User: How does an antibody grip a helical surface crowded with charged side chains, where burying a charge without a partner is costly? The target is a four-helix bundle copper-binding protein from Rikenellaceae.

Target sequence: MIMEDNILSLLNSIYECQSACKYCFNACLEEERIDMMRRCIKRTVECAEICEHTASSLAYTGDFTHEVLSICIKACEECAAECRKHNHLHCMECAKSCSECAEACHDYMDEYRKIA

Starting Fv: VH: EVQLVESGPALVKPTQTLTLTCSFSGFSLDEGGNAESWIRQPPGKALEWLALIEAGDSKDYITYSSSLKTRLTISKDTSKSQVVLTMTNMDPVDTATYYCARLGWDPELDAFGFDLWGRGTLVTVSS VL: QPVLTQPPSASGTPGQRVTISCSGSSSNFGRLDVSWYQQVPGTAPKLLIYGNSKRPSGVPDRFSGSKSATSASLAISGLQSEDEADYYCAAHGGLYRGGYVFGGGTKLTVL

Co-folded model of the target and the binder:
Amino acid sequence: MIMEDNILSLLNSIYECQSACKYCFNACLEEERIDMMRRCIKRTVECAEICEHTASSLAYTGDFTHEVLSICIKACEECAAECRKHNHLHCMECAKSCSECAEACHDYMDEYRKIA
Amino acid sequence: EVQLVESGPALVKPTQTLTLTCSFSGFSLDEGGNAESWIRQPPGKALEWLALIEAGDSKDYITYSSSLKTRLTISKDTSKSQVVLTMTNMDPVDTATYYCARLGWDPELDAFGFDLWGRGTLVTVSS
Amino acid sequence: QPVLTQPPSASGTPGQRVTISCSGSSSNFGRLDVSWYQQVPGTAPKLLIYGNSKRPSGVPDRFSGSKSATSASLAISGLQSEDEADYYCAAHGGLYRGGYVFGGGTKLTVL
């Protein structure tokens, strides 16, 4: 299947962020001090769900895709900020993936605005 | 003072299992912010990453090189300040200097790097 | 896993600027975070650059890094004889994707 290169690149970034969030979510649940990780757990699971919805909206060219992309950016940025507070590699990896996804969403929205 | 020192046999026969130990001082294995890795370098050749381990509260988080994962086991022993690598079914092509390294990260840049290395230990695989 | 390709050698004279390239085989290379290592023969590698362009404390500012969608570069300005070493780029795919890959290395000769 061939999709537009910019949509495919964005979808790949969103899927990688979703995967990193789910991995980090599971890793946080395995910590003995799970009470220290509560906010990170909430941010990662919510970010993963929003990423999934955003990928779906892009794939079927949903009427609310720009609003969904704006929400995805906010969720990824807040997830990254929360993950950076925790000195664990899986949190740092998640922060990286979320920051890159937010940048990819920003870039896509800027390019879409030029076309519209 | 933070240091990493590799130890293990200098000579291993083909098919044997190699066990390498990385001993460290100046930081704790059970603290967050430390992930340790094994990296090897055959004589005159490039660096090759083998494995990474991060200590967790209830379990360790481990990643292996995909091409070697069936032969590798990495573990931490926090009571001894040690990280241990085991590699099964050694072959002459596995002759290399084996390094222990620390993976550091910079949360402001979301960036990573091996910022501390041991001196390396040469392992020769020969009959 | 990306394959990182470096020229096998590079050379320059003292005072010159030398650039060592690192290109990735994967379409997502632009997302990868590149680090650079110096290895003087007979010694362990030393971190020179991480995050594509950041120098750790103690690394002279004549070493610099840059990154594009398809390649990364290490530049050494004001080349000195002690810069003669092997240089490696590296990139990583994270815990959930399996770790690190190193480039093949570039032997820098100072003429």
């Amino acid at each position: 299947m061939i999709m537009e290169d910019n949509i495919l690149s964005l979808l790949n970034s969103i899927y990688e962020c979703q995967s990193a969030c789910k991995y980090c979510f599971n890793a946080c649940l395995e910590e003995e001090r799970i009470d220290m990780m509560r906010r990170c757990i909430k941010r990662t699971v919510e970010c993963a769900e929003i990423c999934e919805h955003t990928a779906s909206s892009l794939a079927y060219t949903g009427d609310f895709t720009h609003e969904v992309l704006s929400i995805c950016i906010k969720a990824c940025e807040e997830c990254a900020a929360e993950c950076r507070k925790h000195n664990h590699l899986h949190c740092m990896e998640c922060a990286k993936s979320c920051s890159e996804c937010a940048e990819a969403c920003h870039d896509y929205m800027d390019e879409y605005r030029k076309i519209a | 003072e933070v240091q990493l020192v590799e130890s293990g046999p200098a000579l291993v026969k083909p098919t044997q299992t190699l066990t390498l130990t990385c001993s460290f001082s100046g930081f704790s294995l059970d603290e967050g912010g430390n992930a340790e890795s094994w990296i090897r370098q055959p004589p005159g050749k490039a660096l090759e990453w083998l494995a990474l381990i991060e200590a967790g509260d209830s379990k360790d988080y481990i990643t292996y090189s995909s091409s070697l994962k069936t032969r590798l086991t990495i573990s931490k022993d926090t009571s001894k300040s040690q990280v241990v690598l085991t590699m099964t079914n050694m072959d002459p092509v596995d002759t290399a200097t084996y390094y222990c390294a620390r993976l550091g990260w910079d949360p402001e840049l979301d960036a990573f790097g091996f910022d501390l290395w041991g001196r390396g230990t040469l392992v020769t695989v020969s009959s | 896993q990306p394959v990182l390709t470096q020229p096998p050698s590079a050379s320059g004279t003292p005072g010159q600027r030398v650039t060592i390239s690192c290109s990735g085989s994967s379409s997502n290379f632009g997302r990868l975070d590149v680090s650079w290592y110096q290895q003087v023969p007979g010694t362990a590698p030393k971190l020179l650059i991480y995050g594509n362009s950041k120098r750790p404390s103690g690394v002279p500012d004549r070493f610099s890094g840059s990154k594009s969608a398809t390649s990364a570069s290490l530049a050494i300005s004001g080349l000195q004889s002690e810069d003669e070493a092997d240089y490696y780029c590296a990139a990583h795919g994270g815990l959930y994707r399996g770790g690190y890959v190193f480039g093949g290395g570039t032997k820098l000769t100072v003429l």

Expert: It generally needs complementary charges, hydrogen bonds and snug nonpolar packing. All structures here are computer models, and every outcome is a prediction drawn from them. Numbering is sequential along each chain; antibody residues carry VH or VL, and unlabelled residues belong to the target.

User: What does VH S58K, in CDR-H2, do?

Expert: Predicted binding is stronger, and this mutant becomes the incumbent. VH Ser58 hydrogen-bonds to the Glu30 backbone, whereas lysine packs against that residue. A positive charge plausibly suits the acidic run of Glu30, Glu31 and Glu32, although no salt bridge appears.

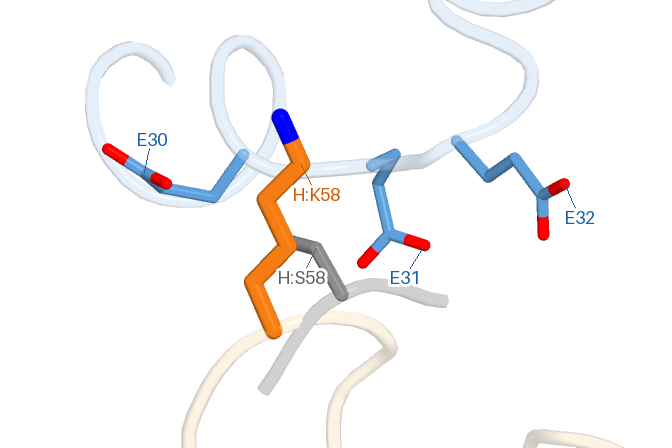
VH S58K beside Glu30, Glu31 and Glu32, with the old side chain gray, the new one orange and target residues blue. Dashes in these pictures mark polar contacts in a single prediction; the discussion ignores those that don't recur across predictions.

User: And VL R31N with VL D33S, in CDR-L1?

Expert: The mutant scores far below the incumbent, with no reliable placement on the target. VL Arg31 normally lies against Ala104 and forms a salt bridge with Asp107, while VL Asp33 grazes Lys96. Removing these complementary charges may be responsible, but their effects cannot be separated.

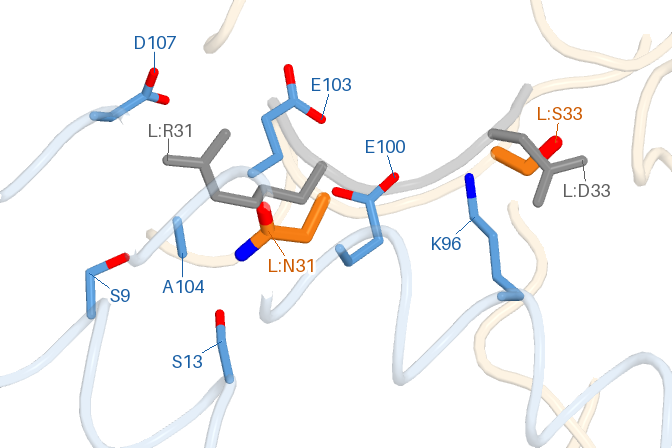
VL R31N and D33S, overlaid on the earlier pose, near Lys96, Ala104 and Asp107.

User: What about VH G32P in CDR-H1 with VH W105F in CDR-H3?

Expert: Predicted binding is much weaker, and the docking is uncertain. In the incumbent, VH Gly32 brushes Asn87, while VH Trp105 hydrogen-bonds to it and covers Asn87, His88, Leu89 and Met92. Phenylalanine lacks the indole NH and proline restricts the backbone; either could matter.

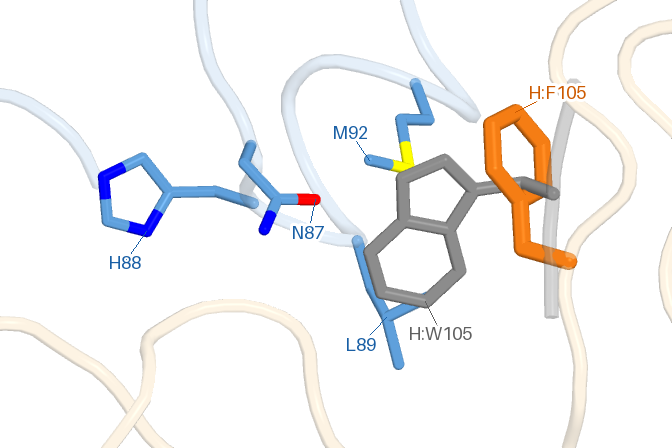
VH W105F with Asn87, His88, Leu89 and Met92.

User: How does VL L32G fare, in CDR-L1?

Expert: The modelled interface improves, giving a new incumbent. The leucine makes no consistent contact, while glycine lightly meets Lys96 and Glu100. Elsewhere, VL Arg97 gains a hydrogen bond to Tyr23, VH Glu54 packs against His88, and VH Tyr61 against His90. Glycine may let the antibody settle differently.

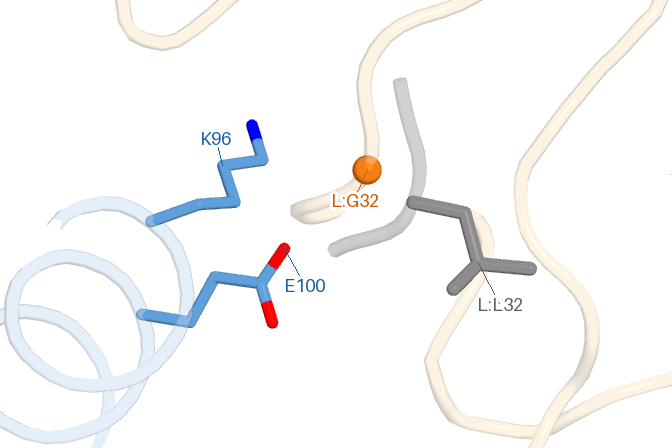
VL L32G near Lys96 and Glu100.

User: What happens with VH D57S, in CDR-H2?

Expert: Predicted binding is essentially unchanged, so the incumbent stays. Serine replaces a like-charge encounter with Glu31 by a hydrogen bond, keeping the packing on Glu31 and Glu32 and the bond to the Glu32 backbone. However, VL Arg97 loses its bond to Tyr23, perhaps cancelling the benefit.

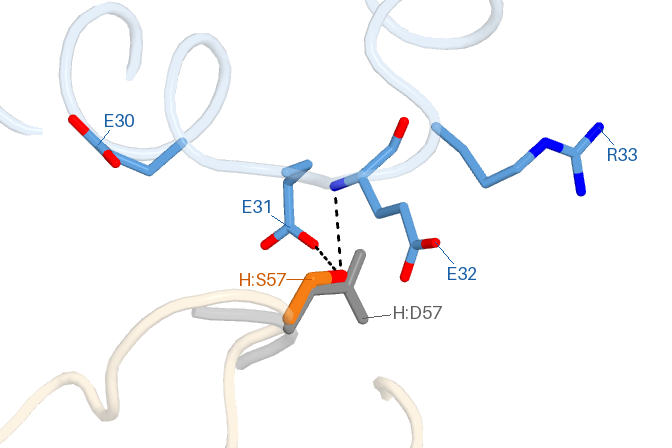
VH D57S beside Glu31 and Glu32.

User: And VH Y61F, further along that loop?

Expert: It scores below the incumbent. Phenylalanine still touches Ala27 and His90 but gives up tyrosine's packing on Tyr23 and hydrogen bond to the Ala27 backbone. VH Lys59 gains contact with Glu30, yet the hydroxyl seems worth more.

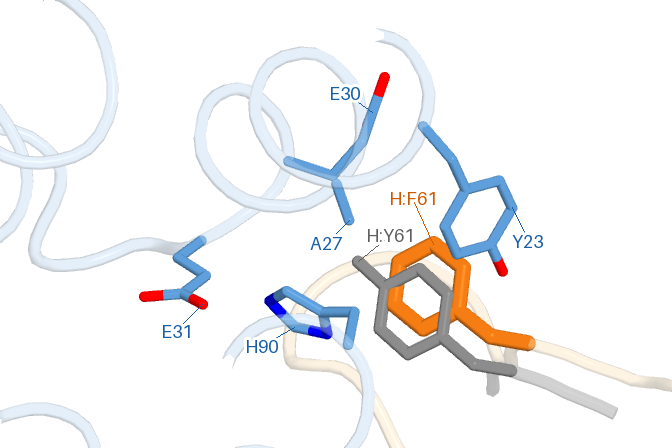
VH Y61F among Tyr23, Ala27 and His90.

User: Suppose VH Y61I is paired with VH F112L, in CDR-H3?

Expert: The modelled interface deteriorates sharply, leaving no trustworthy arrangement. Two rings disappear together: VH Tyr61 from beside Tyr23, Ala27 and His90, and VH Phe112 from Leu89, Met92, Glu93 and Lys96. Smaller branched side chains may cover these surfaces poorly, though neither change is isolated.

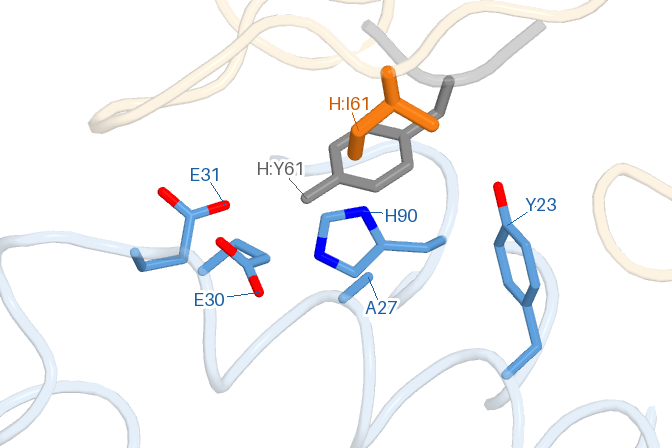
VH Y61I with Tyr23, Ala27 and His90.

User: What does VH G33P do in CDR-H1?

Expert: Predicted binding is weaker. Proline packs against Leu89 and Met92, but glycine's backbone hydrogen bond with Asn87 disappears. VH Ala35 also leaves Leu89, and VH Glu54 loses its bond to the His90 backbone. A side chain here probably disrupts a close backbone approach.

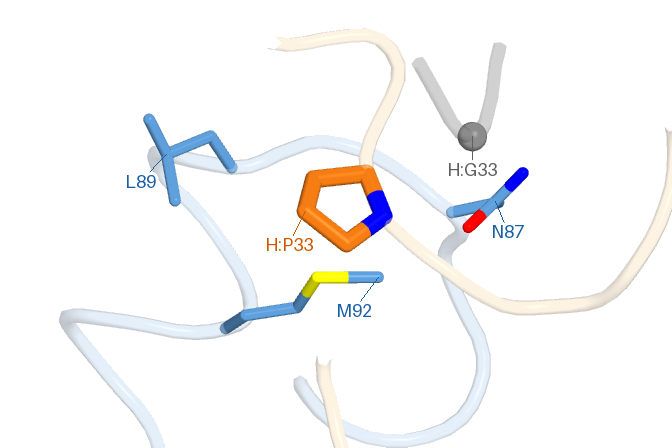
VH G33P near Asn87, Leu89 and Met92.

User: And VH W105N by itself?

Expert: This mutant scores far below the incumbent and cannot be placed with confidence. Asparagine could still donate a hydrogen bond to Asn87, but cannot span Asn87 through Leu89 and Met92 as tryptophan does. The broad ring therefore appears important.

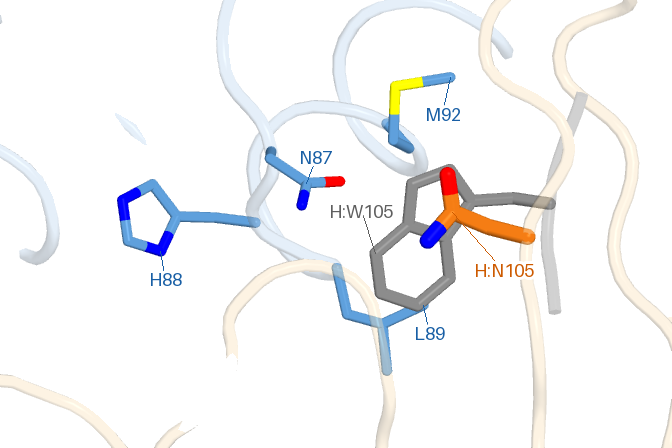
VH W105N with Asn87, His88, Leu89 and Met92.

User: How about VL R97G, in CDR-L3?

Expert: Predicted binding is far weaker, with no dependable complex emerging. The arginine packs against and hydrogen-bonds to Tyr23, and forms a salt bridge with Glu93. Glycine offers none of this and may also loosen the loop.

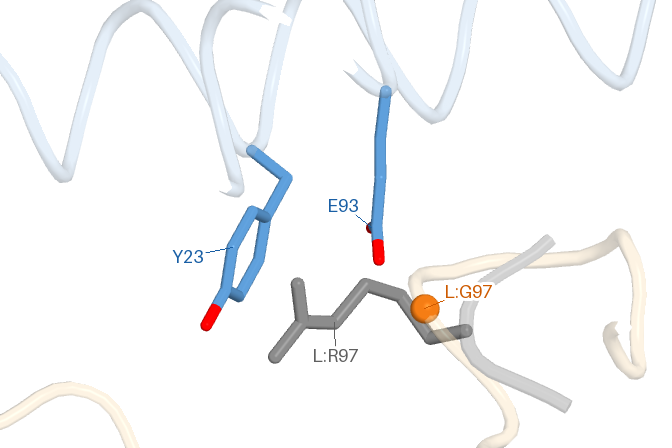
VL R97G near Tyr23 and Glu93.

User: What if VH D57S comes with VL Y96F, in CDR-L3?

Expert: The pair scores above the incumbent and replaces it. VH Ser57 again trades repulsion from Glu31 for a hydrogen bond. VL Phe96 keeps tyrosine's backbone bond to Glu16 and packing on Ser19 and Tyr23, but loses Ala20 and Glu93. Since VH D57S alone is neutral, VL Y96F seems to contribute, alone or jointly; its reduced contacts do not explain why.

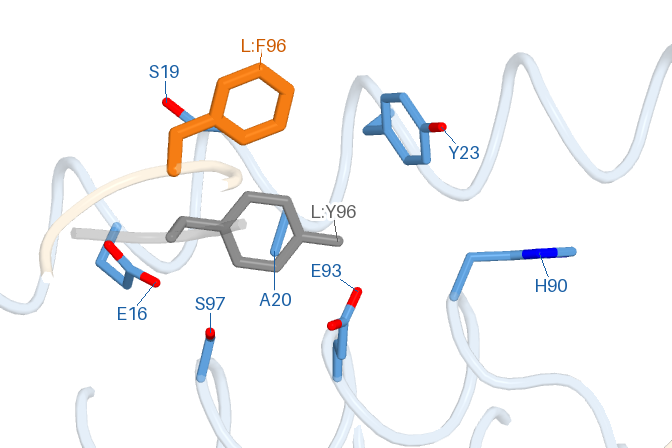
VL Y96F with Glu16, Ser19, Ala20, Tyr23 and Glu93.

User: What does VL R97W give?

Expert: The modelled interface deteriorates greatly. Tryptophan touches Ala20, Tyr23, His90 and Glu93, but lacks arginine's hydrogen bond to Tyr23. Backbone hydrogen bonds linking VH Asp110 to Lys96 and VL Phe96 to Glu16 also vanish. Extra packing apparently cannot replace the polar contacts.

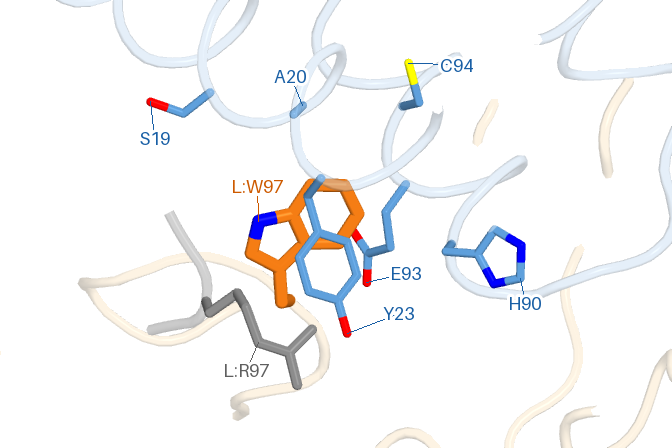
VL R97W among Ala20, Tyr23, His90 and Glu93.

User: And VL R97V?

Expert: It scores far below the incumbent. Valine makes no lasting contact, abandoning Tyr23. VL His92 and VL Leu95 gain contacts, but VL Arg31 loses Glu100, Ala104 and its Asp107 salt bridge. Together, the three replacements suggest that this position needs arginine's reach and charged, hydrogen-bonding tip.

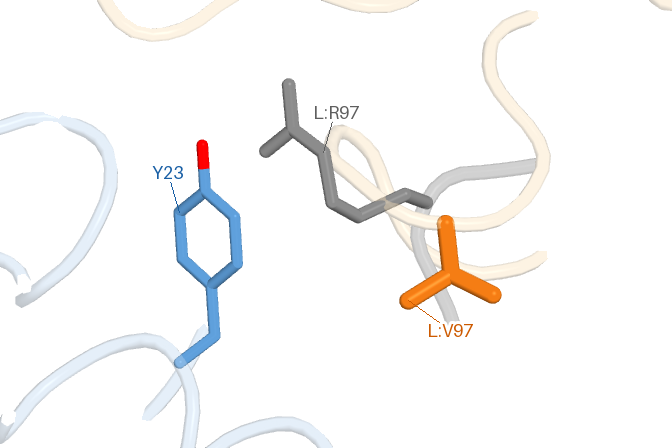
VL R97V near Tyr23.

User: What about VH E54F, in CDR-H2?

Expert: Predicted binding is much weaker. Glutamate hydrogen-bonds to the His90 side chain and the backbones of Leu89 and His90; phenylalanine keeps only the packing on Leu89. The antibody shifts, and despite a new salt bridge from VL Arg31 to Glu16, VH Gly33 loses Asn87 while VH Ala35 and VH Leu52 leave Leu89. The carboxylate likely anchors this region.

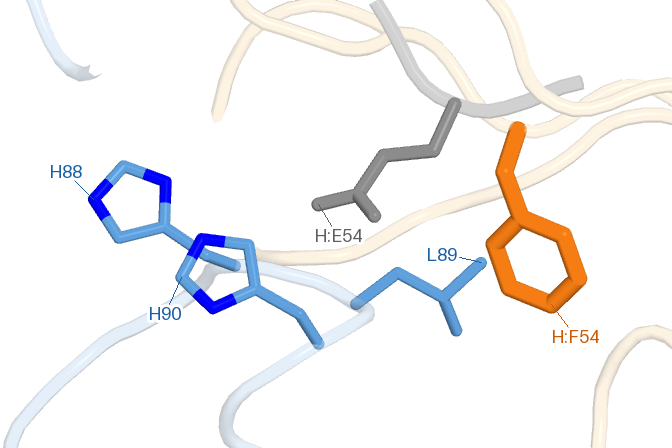
VH E54F with His88, Leu89 and His90.

User: How does VH Y61H compare?

Expert: The modelled interface deteriorates. In this incumbent, the tyrosine packs against Tyr23 and Ala27. Histidine keeps Ala27 but swaps the Tyr23 packing for a hydrogen bond. Phenylalanine also loses that packing, so tyrosine's full length may be what counts.

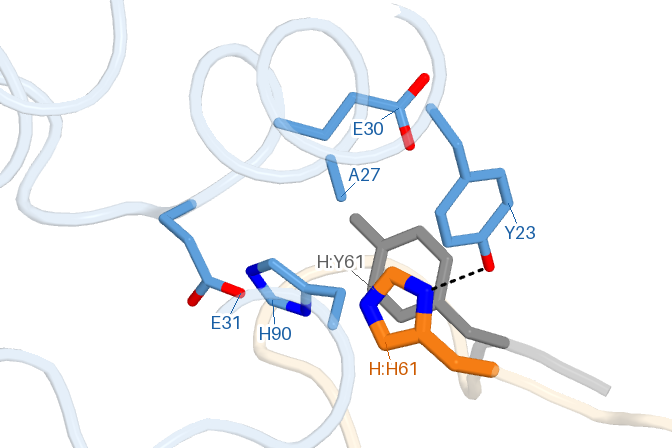
VH Y61H beside Tyr23 and Ala27.

User: And VH G33L with VH P107T, in CDR-H3?

Expert: The mutant scores far below the incumbent. Leucine contacts Asn87, His88, Leu89 and Met92 but forfeits the backbone bond with Asn87. Threonine loses proline's backbone bond to Arg84 and packing on Arg84 and Met92. VH Ala35 and VH Leu52 also leave Leu89, suggesting crowding, though either change could be responsible.

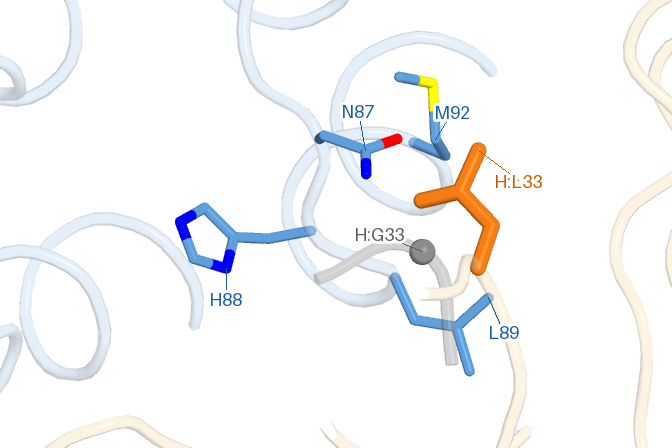
VH G33L with Asn87, His88, Leu89 and Met92.

User: What does VH D110T do in CDR-H3?

Expert: It scores about level with the incumbent, which stays. Threonine packs against Ala95 and Lys96, giving up aspartate's salt bridge with Arg84 and hydrogen bonds involving Lys96 and Ser99. New bonds from VL Ser27 to Ser9 and VL Asn28 to Ser13 may compensate.

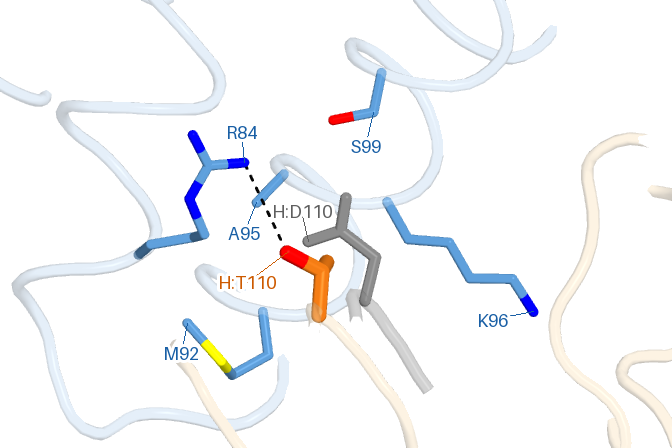
VH D110T among Arg84, Ala95, Lys96 and Ser99.

User: Which design comes out best, and what does this target want?

Expert: The best carries VH D57S, VH S58K, VL L32G and VL Y96F. Its predicted binding is far stronger than the starting design's, with moderate confidence in the modelled interface.

Final Fv: VH: EVQLVESGPALVKPTQTLTLTCSFSGFSLDEGGNAESWIRQPPGKALEWLALIEAGSKKDYITYSSSLKTRLTISKDTSKSQVVLTMTNMDPVDTATYYCARLGWDPELDAFGFDLWGRGTLVTVSS VL: QPVLTQPPSASGTPGQRVTISCSGSSSNFGRGDVSWYQQVPGTAPKLLIYGNSKRPSGVPDRFSGSKSATSASLAISGLQSEDEADYYCAAHGGLFRGGYVFGGGTKLTVL

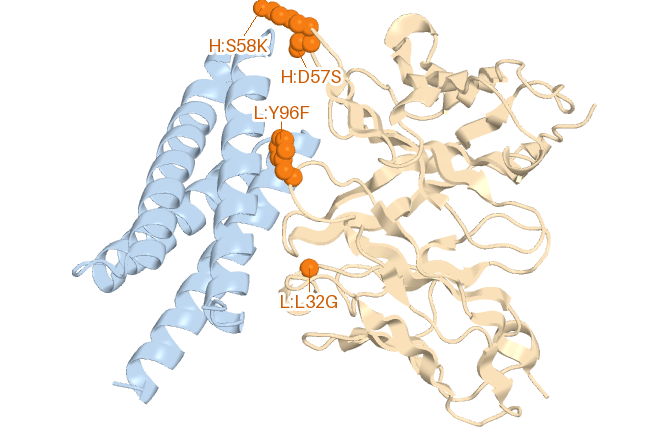
The whole final complex, with the target pale blue, the antibody pale orange and side chains that differ from the start as orange spheres.

Around Asn87 to Met92, the predictions favor a broad tryptophan at VH 105, a hydrogen-bonding glutamate at VH 54 and glycine at VH 33, allowing the backbones to meet. At Tyr23, they favor tyrosine at VH 61 and arginine at VL 97, with phenylalanine at VL 96. Beside Glu30 to Glu32, lysine suits VH 58, and serine fits VH 57 without helping alone. Glycine is preferred to leucine at VL 32.

VL Arg31, VL Asp33, VH Pro107 and VH Phe112 look worth keeping, although the evidence comes only from paired changes. VH 110 tolerates threonine. The predictions argue against shrinking VH Trp105, adding bulk at VH 33, or trading the polar contacts of VH Glu54 and VL Arg97 for hydrophobic packing.